User: How can a nanobody grip a surface where greasy helical patches lie among charged side chains, many of them acidic? The target is a bacterial DUF1858 domain-containing protein.

Target sequence: MEEMELIHKVENGELDMLGYVMLNPELKEPFSDYARGNGITCPTAADTVRFLKEYEERLYQELLP

Starting nanobody: QLQLVETGGGLVKPGGSLRLSCVVSGFPISNFRMAWVRQAPGKELEWVSSIRPSIGLRYYEDSVKGRFTISTDNAKNTLYLQMSSLKPEDTAVYYCARLRRLRYRPEFEHWGQGTQVTVSS

This is the structural model for those sequences.
Amino acid sequence: MEEMELIHKVENGELDMLGYVMLNPELKEPFSDYARGNGITCPTAADTVRFLKEYEERLYQELLP
Amino acid sequence: QLQLVETGGGLVKPGGSLRLSCVVSGFPISNFRMAWVRQAPGKELEWVSSIRPSIGLRYYEDSVKGRFTISTDNAKNTLYLQMSSLKPEDTAVYYCARLRRLRYRPEFEHWGQGTQVTVSS
């Protein structure tokens, strides 16, 4: 599923943040690793927001030389 | 044709505030990750802040957390950076940029001309 399609579904209430992360091919496996490393067995939307902020912040800090 | 235009820079004393604007034409900012980057005199480009406008996720470099706020007005197709508690170290040319929609590695693909921010006594 294209990221723009996922974004549209979140905007119109068809998808929550957990669904967004689990359907996003760039984020699904990194989130699964994060959850396993933190002992999370029943992920919540708050877990996904925390993960996404930490994960993408690192990526942004690596965008420039 | 794509165009990003930064405004709002200027000279400000330490502790002051400025609000930068980036007016975008040629594409809807809601479809892209957008960012502010800066280049201080004699230094390389530095990422400052990013936003995913459609889902409202915002990111900040450590030195600006709590002082800078990134936001958008999607109806005006405009990106903002509210800067407060400014320090001499924030002196730089500030650019807004669109990130490429690469699946694994976001890259900057379009830039504005920049706006100068100078923080000095």

Advisor: It has to cover nonpolar surface without stranding charges away from water or a partner. Every structure and binding outcome here comes from prediction rather than experiment. Numbering runs sequentially along each chain, with no antibody scheme, and residues belong to the binder unless marked as the target's.

At the start, Trp47, Ser50, Tyr59 and Leu99 surround target Tyr60. Arg52 forms salt bridges with target Glu3 and Glu56, and Lys65 with target Glu57.

User: How does predicted affinity change with Phe108 to Asn?

Advisor: Predicted affinity falls. Phe108, in CDR3, rests against target Leu63 and Leu64, and the mutant has no reliable pose. A small polar amide is probably a poor substitute for a ring beside two leucines. The starting design remains the current lead.

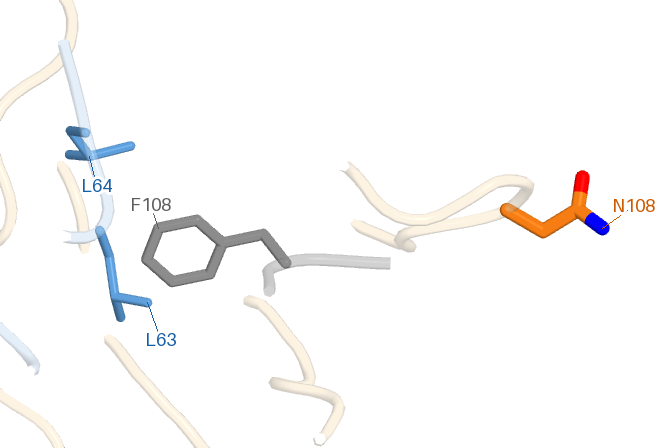
Phe108 to Asn on the earlier pose near target Leu63 and Leu64, with the old side chain gray, the new one orange and target residues blue. These views use one predicted model apiece and draw its polar contacts as dashes; the discussion ignores those that don't recur across predictions.

User: Are Leu57 to Asp, Leu99 to Arg and Arg101 to Ile together expected to enhance or reduce affinity?

Advisor: They are expected to reduce it. Leu57 in CDR2 touches target Leu52, while in CDR3 Leu99 meets target Tyr60 and Arg101 grazes target Met4. The mutant cannot be placed confidently. Putting charges at two nonpolar contacts may be the cost, but no mutation is isolated.

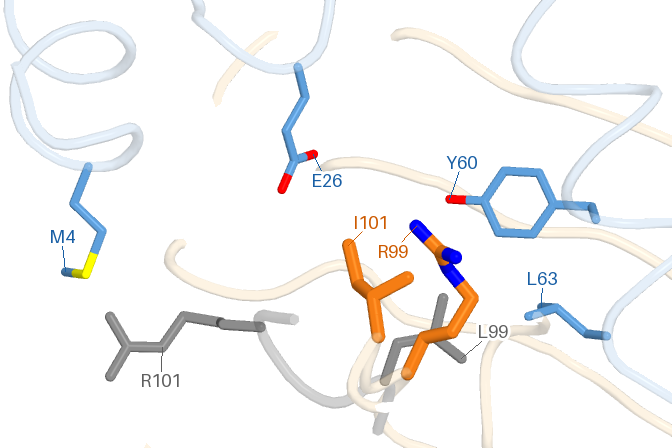
Arg101 to Ile and Leu99 to Arg on the earlier pose, with target Met4, Glu26, Tyr60 and Leu63.

User: Is the mutant with Asn31 to Tyr and Phe32 to Tyr a better binder than the current lead?

Advisor: Yes, it is predicted to be far better, and it becomes the current lead. Asn31 touches target Met4, yet neither new CDR1 tyrosine holds a steady contact. Leu57 gains packing against target Lys53, but the contacts do not explain so large a gain.

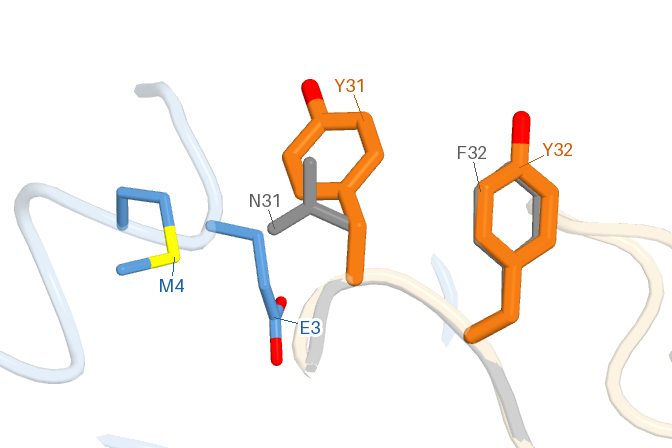
Asn31 to Tyr and Phe32 to Tyr near target Glu3 and Met4, with the old binder laid onto the new pose.

User: Is Ser54 to Leu with Tyr104 to Trp neutral for binding?

Advisor: No, it is predicted to be highly detrimental. Ser54 in CDR2 only brushes target Ile7, whereas Tyr104 in CDR3 nestles among target Glu26, Leu27, Tyr55, Glu56 and Leu59. No dependable pose emerges. Both replacements add bulk and remove a hydroxyl, so either might spoil the fit.

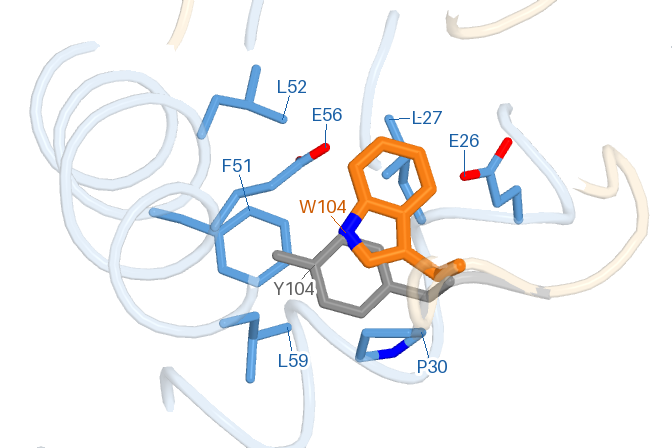
Tyr104 to Trp on the earlier pose, with target residues including Glu26, Leu27, Glu56 and Leu59.

User: Does Ser50 to Tyr with Tyr104 to Met make a weaker binder?

Advisor: Yes, a much weaker one by prediction, with no trustworthy pose. Ser50 in CDR2 sits against target Tyr60, where a large ring may not fit, and flexible methionine may not reproduce the broad packing of Tyr104. Their effects cannot be separated.

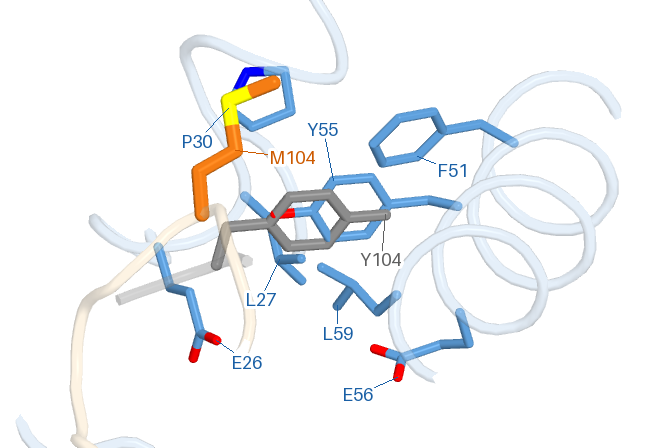
Tyr104 to Met, with target residues including Glu26, Leu27, Tyr55 and Leu59.

User: What happens to predicted affinity with Arg103 to Tyr?

Advisor: It falls sharply in the model. This CDR3 arginine only skims target Glu26, yet the mutant has no settled pose. That contact hardly accounts for the loss, though a positive charge may help near an acidic surface.

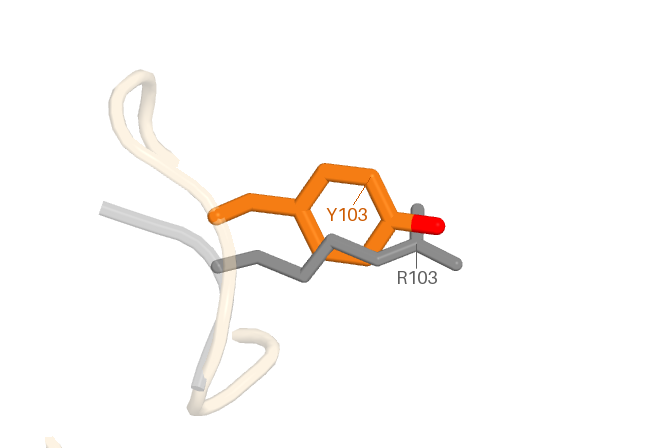
Arg103 to Tyr, with no target residue close enough to be drawn.

User: Should Leu99 to Val enhance or reduce affinity?

Advisor: It is expected to enhance it, and Val99 is carried forward. The shorter side chain makes only glancing contact with target Tyr60, and the pose shifts. Tyr31 now reaches target His8 and Glu11, and Tyr32 reaches target Met4. In exchange, Trp47 leaves target Gln61, and Tyr104 leaves target Leu27 and Tyr55. Less bulk here may let CDR1 settle onto the target.

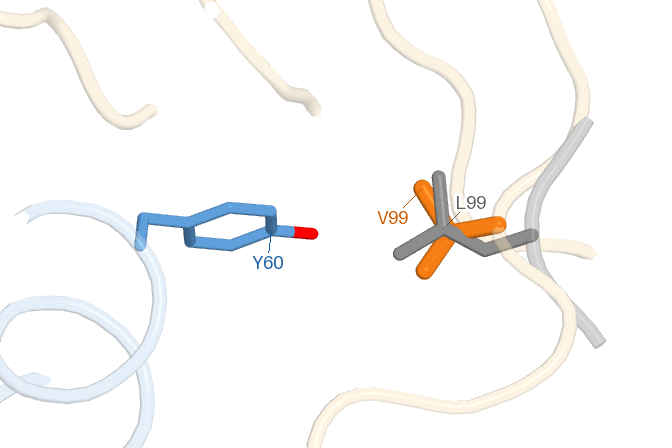
Leu99 to Val beside target Tyr60, with the old binder laid onto the new pose.

User: Does Arg52 to His with Arg101 to Leu give a better binder than the current lead?

Advisor: Yes, it is predicted to bind better, and both mutations stay. In CDR2, His52 keeps the hydrogen bond to target Tyr20 and packs against it, but gives up the salt bridges to target Glu3 and Glu56. Arg33 in CDR1 picks up target Glu3 and Tyr20. Leu101 lies against target Leu27 and Glu56, where Arg101 has no lasting contact. The new packing and replacement salt bridge plausibly outweigh the losses.

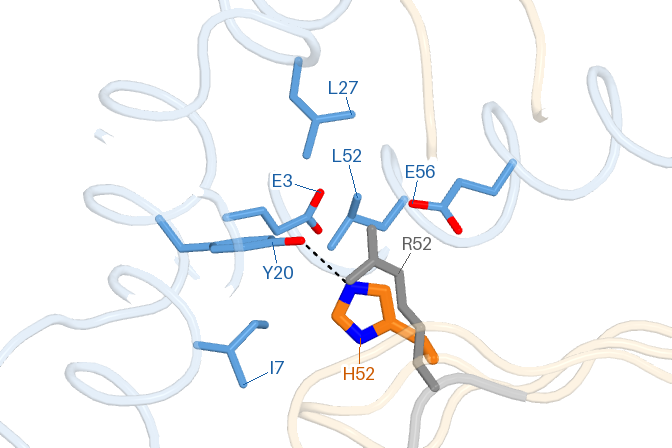
Arg52 to His, with target residues including Glu3, Tyr20 and Glu56.

User: Is Tyr31 to Asp a neutral change?

Advisor: Yes, it is predicted to be about neutral, so Tyr31 stays. Aspartate keeps the packing with target Met4 and His8 and the hydrogen bond to that histidine. It also brings a like charge near target Glu11, and Tyr32 loses target Met4, with no evident net cost.

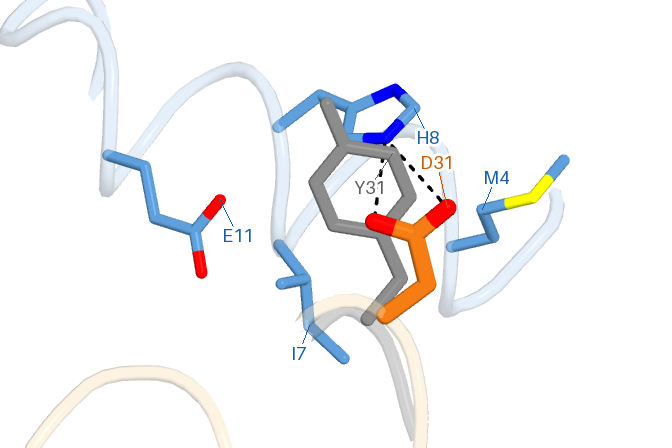
Tyr31 to Asp, with target Met4, Ile7, His8 and Glu11.

User: Does Tyr31 to Gly weaken binding?

Advisor: No, computed binding is about equivalent, and the current lead stands. Glycine merely grazes target Met4, Ile7 and His8, while Leu101 trades target Leu27 for target Leu59. The tyrosine's contacts look useful but appear dispensable in this design.

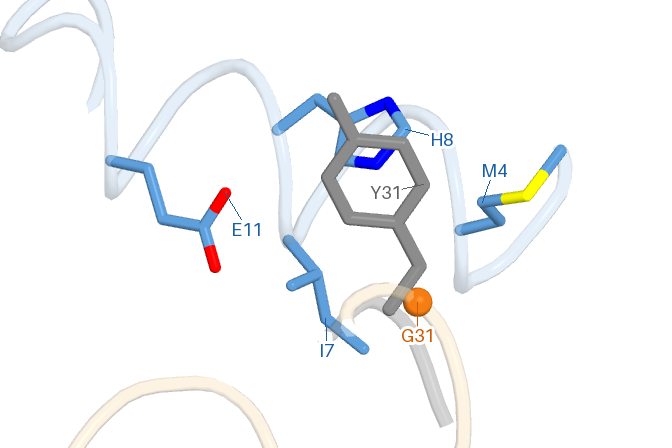
Tyr31 to Gly, with target Met4, Ile7, His8 and Glu11.

User: Describe the change in predicted affinity from His52 to Asn, Val99 to Trp and Leu102 to Tyr.

Advisor: Predicted affinity drops steeply. Asn52 loses the hold on target Tyr20, and Arg103 loses its hydrogen bond to the target Pro25 backbone and its salt bridge to target Glu29. Trp99 still packs against target Tyr60 and adds a hydrogen bond, while CDR3 position 102 just brushes target Glu26 either way. The lost polar contacts may matter most, but no single mutation can be blamed.

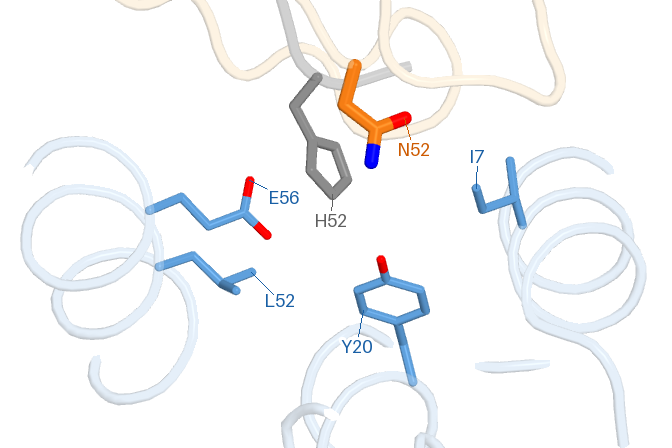
His52 to Asn, with target Ile7, Tyr20, Leu52 and Glu56.

User: Is Tyr31 to Phe with Leu57 to Lys expected to be enhancing or reducing?

Advisor: It is expected to be strongly reducing, and no convincing pose results. Phenylalanine removes the Tyr31 hydroxyl, and lysine replaces a leucine lying against target Leu52 and Lys53. Since position 31 tolerates even glycine, Lys57 is the likelier cause. Asp57 also appears in a losing mutant, which suggests that either charge suits this spot poorly.

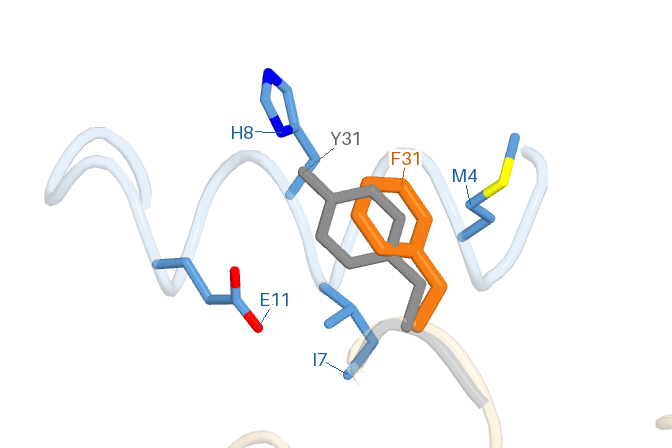
Tyr31 to Phe on the earlier pose, with target Met4, Ile7, His8 and Glu11.

User: Does the mutant with Tyr31 to Leu, His52 to Asn and Tyr59 to Val bind better than the current lead?

Advisor: No, it is predicted to be far poorer. Tyr59 in CDR2 spans target Lys53, Glu56, Glu57 and Tyr60 and hydrogen-bonds to the target Leu52 backbone, whereas valine reaches only target Glu57. Asn52 swaps target Tyr20 for target Glu56. Leu31 still touches target Met4 and His8, without the hydrogen bond. The mutations at 59 and 52 are the likelier causes, though neither is isolated.

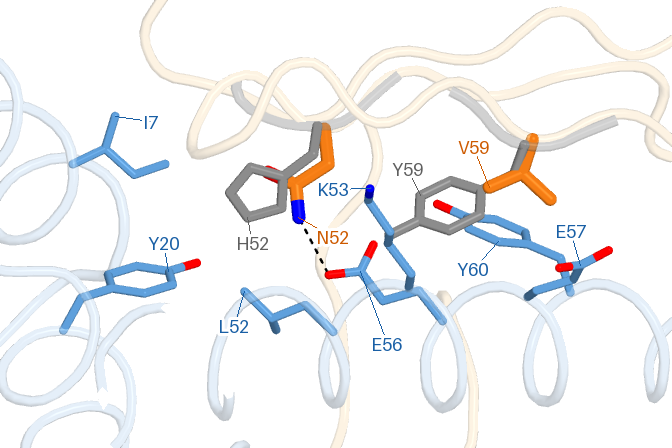
Tyr59 to Val and His52 to Asn, with target residues including Tyr20, Lys53, Glu56, Glu57 and Tyr60.

User: Are His52 to Arg, Arg103 to Gly and Tyr104 to Gly neutral together?

Advisor: No, they are predicted to be detrimental. Arg52 regains its salt bridges to target Glu3 and Glu56. However, Gly103 loses the polar links to target Pro25, Glu26 and Glu29, and Gly104 loses target Pro30 and Tyr55. Stripping these side chains, and perhaps loosening CDR3, seems to cost more than the salt bridges return.

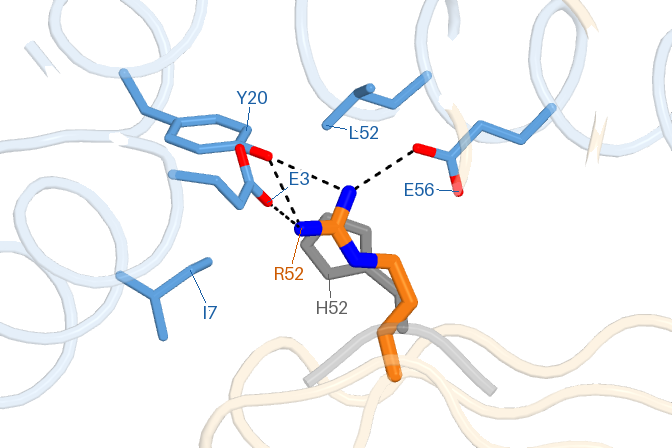
His52 to Arg, with target residues including Glu3, Tyr20 and Glu56.

User: Do Pro53 to Val and Leu102 to Lys make the binder weaker?

Advisor: No, predicted binding is on par, and the current lead is kept. In CDR2, Val53 loses the proline's contact with target Ile7, but Ile55 takes it up and Ser54 gains a hydrogen bond to target Glu11, which may compensate. Lys102, like leucine, scarcely reaches target Glu26.

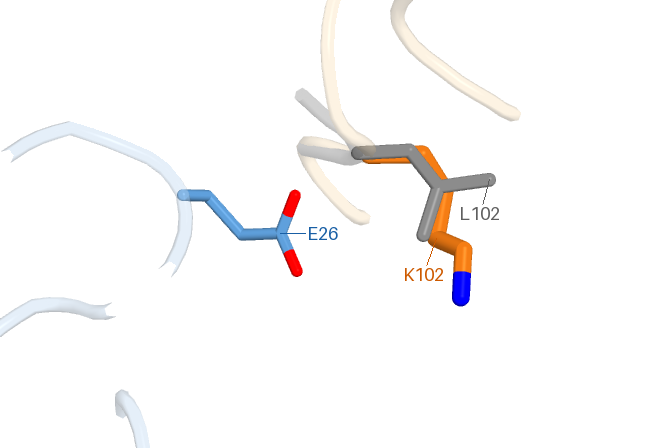
Leu102 to Lys near target Glu26.

User: How does predicted affinity respond to His52 to Leu, Ile55 to Leu and Pro106 to Phe?

Advisor: Predicted affinity rises, and this mutant becomes the current lead. Binder Leu52 gives up the hydrogen bond to target Tyr20 and meets target Ile7. In CDR2, Ile55 touches target Met17 and Val49, whereas Leu55 covers target Ile7, Val10, Met17 and Tyr20. In CDR3, Phe106 keeps target Leu59 and Tyr60 and trades target Leu63 for target Glu56. Tyr31 and Ser54 both gain hydrogen bonds to target Glu11. Better nonpolar fit is a reasonable explanation, with credit going to the set.

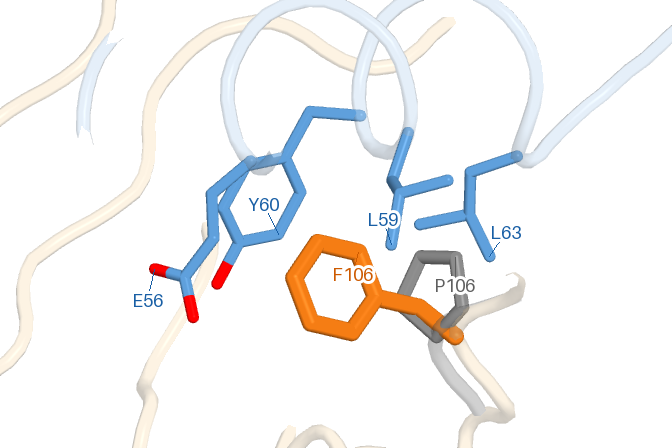
Pro106 to Phe, with target Glu56, Leu59, Tyr60 and Leu63.

User: Which design is best overall?

Advisor: That last mutant, which is predicted to bind far better than the start and has a confidently modelled interface. It carries Asn31 to Tyr, Phe32 to Tyr, Arg52 to Leu, Ile55 to Leu, Leu99 to Val, Arg101 to Leu and Pro106 to Phe.

Final sequence: QLQLVETGGGLVKPGGSLRLSCVVSGFPISYYRMAWVRQAPGKELEWVSSILPSLGLRYYEDSVKGRFTISTDNAKNTLYLQMSSLKPEDTAVYYCARVRLLRYRFEFEHWGQGTQVTVSS

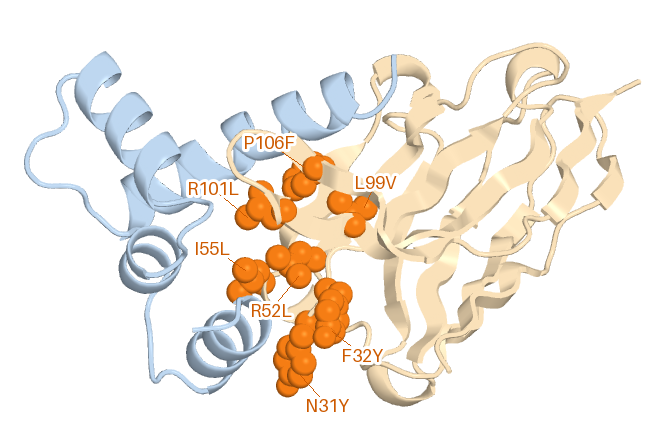
The whole final complex, with the target pale blue, the binder pale orange and side chains that differ from the start as orange spheres.

User: What does this target want from a binder?

Advisor: The predictions favor broad nonpolar packing supported by well-placed positive charges. Leucines at 52 and 55 cover the patch around target Ile7, Leu57 meets target Leu52, and Leu101 meets target Leu27. Aromatic Trp47, Tyr59 and Phe106 surround target Tyr60 alongside the smaller Ser50 and Val99. Phe108 covers target Leu63 and Leu64, and Tyr104 lies against target Pro30 and Tyr55. Arg33 pairs with target Glu3 and Glu56, Lys65 with target Glu57, and Arg103 with target Glu29. Positions 31, 53 and 102 appear more forgiving.

Single mutations favor valine over leucine at 99 and argue against asparagine at 108 or tyrosine at 103. Less certainly, combined mutations argue against charge at 57, bulk at 50 or 99, asparagine at 52, and replacing Tyr59 or Tyr104.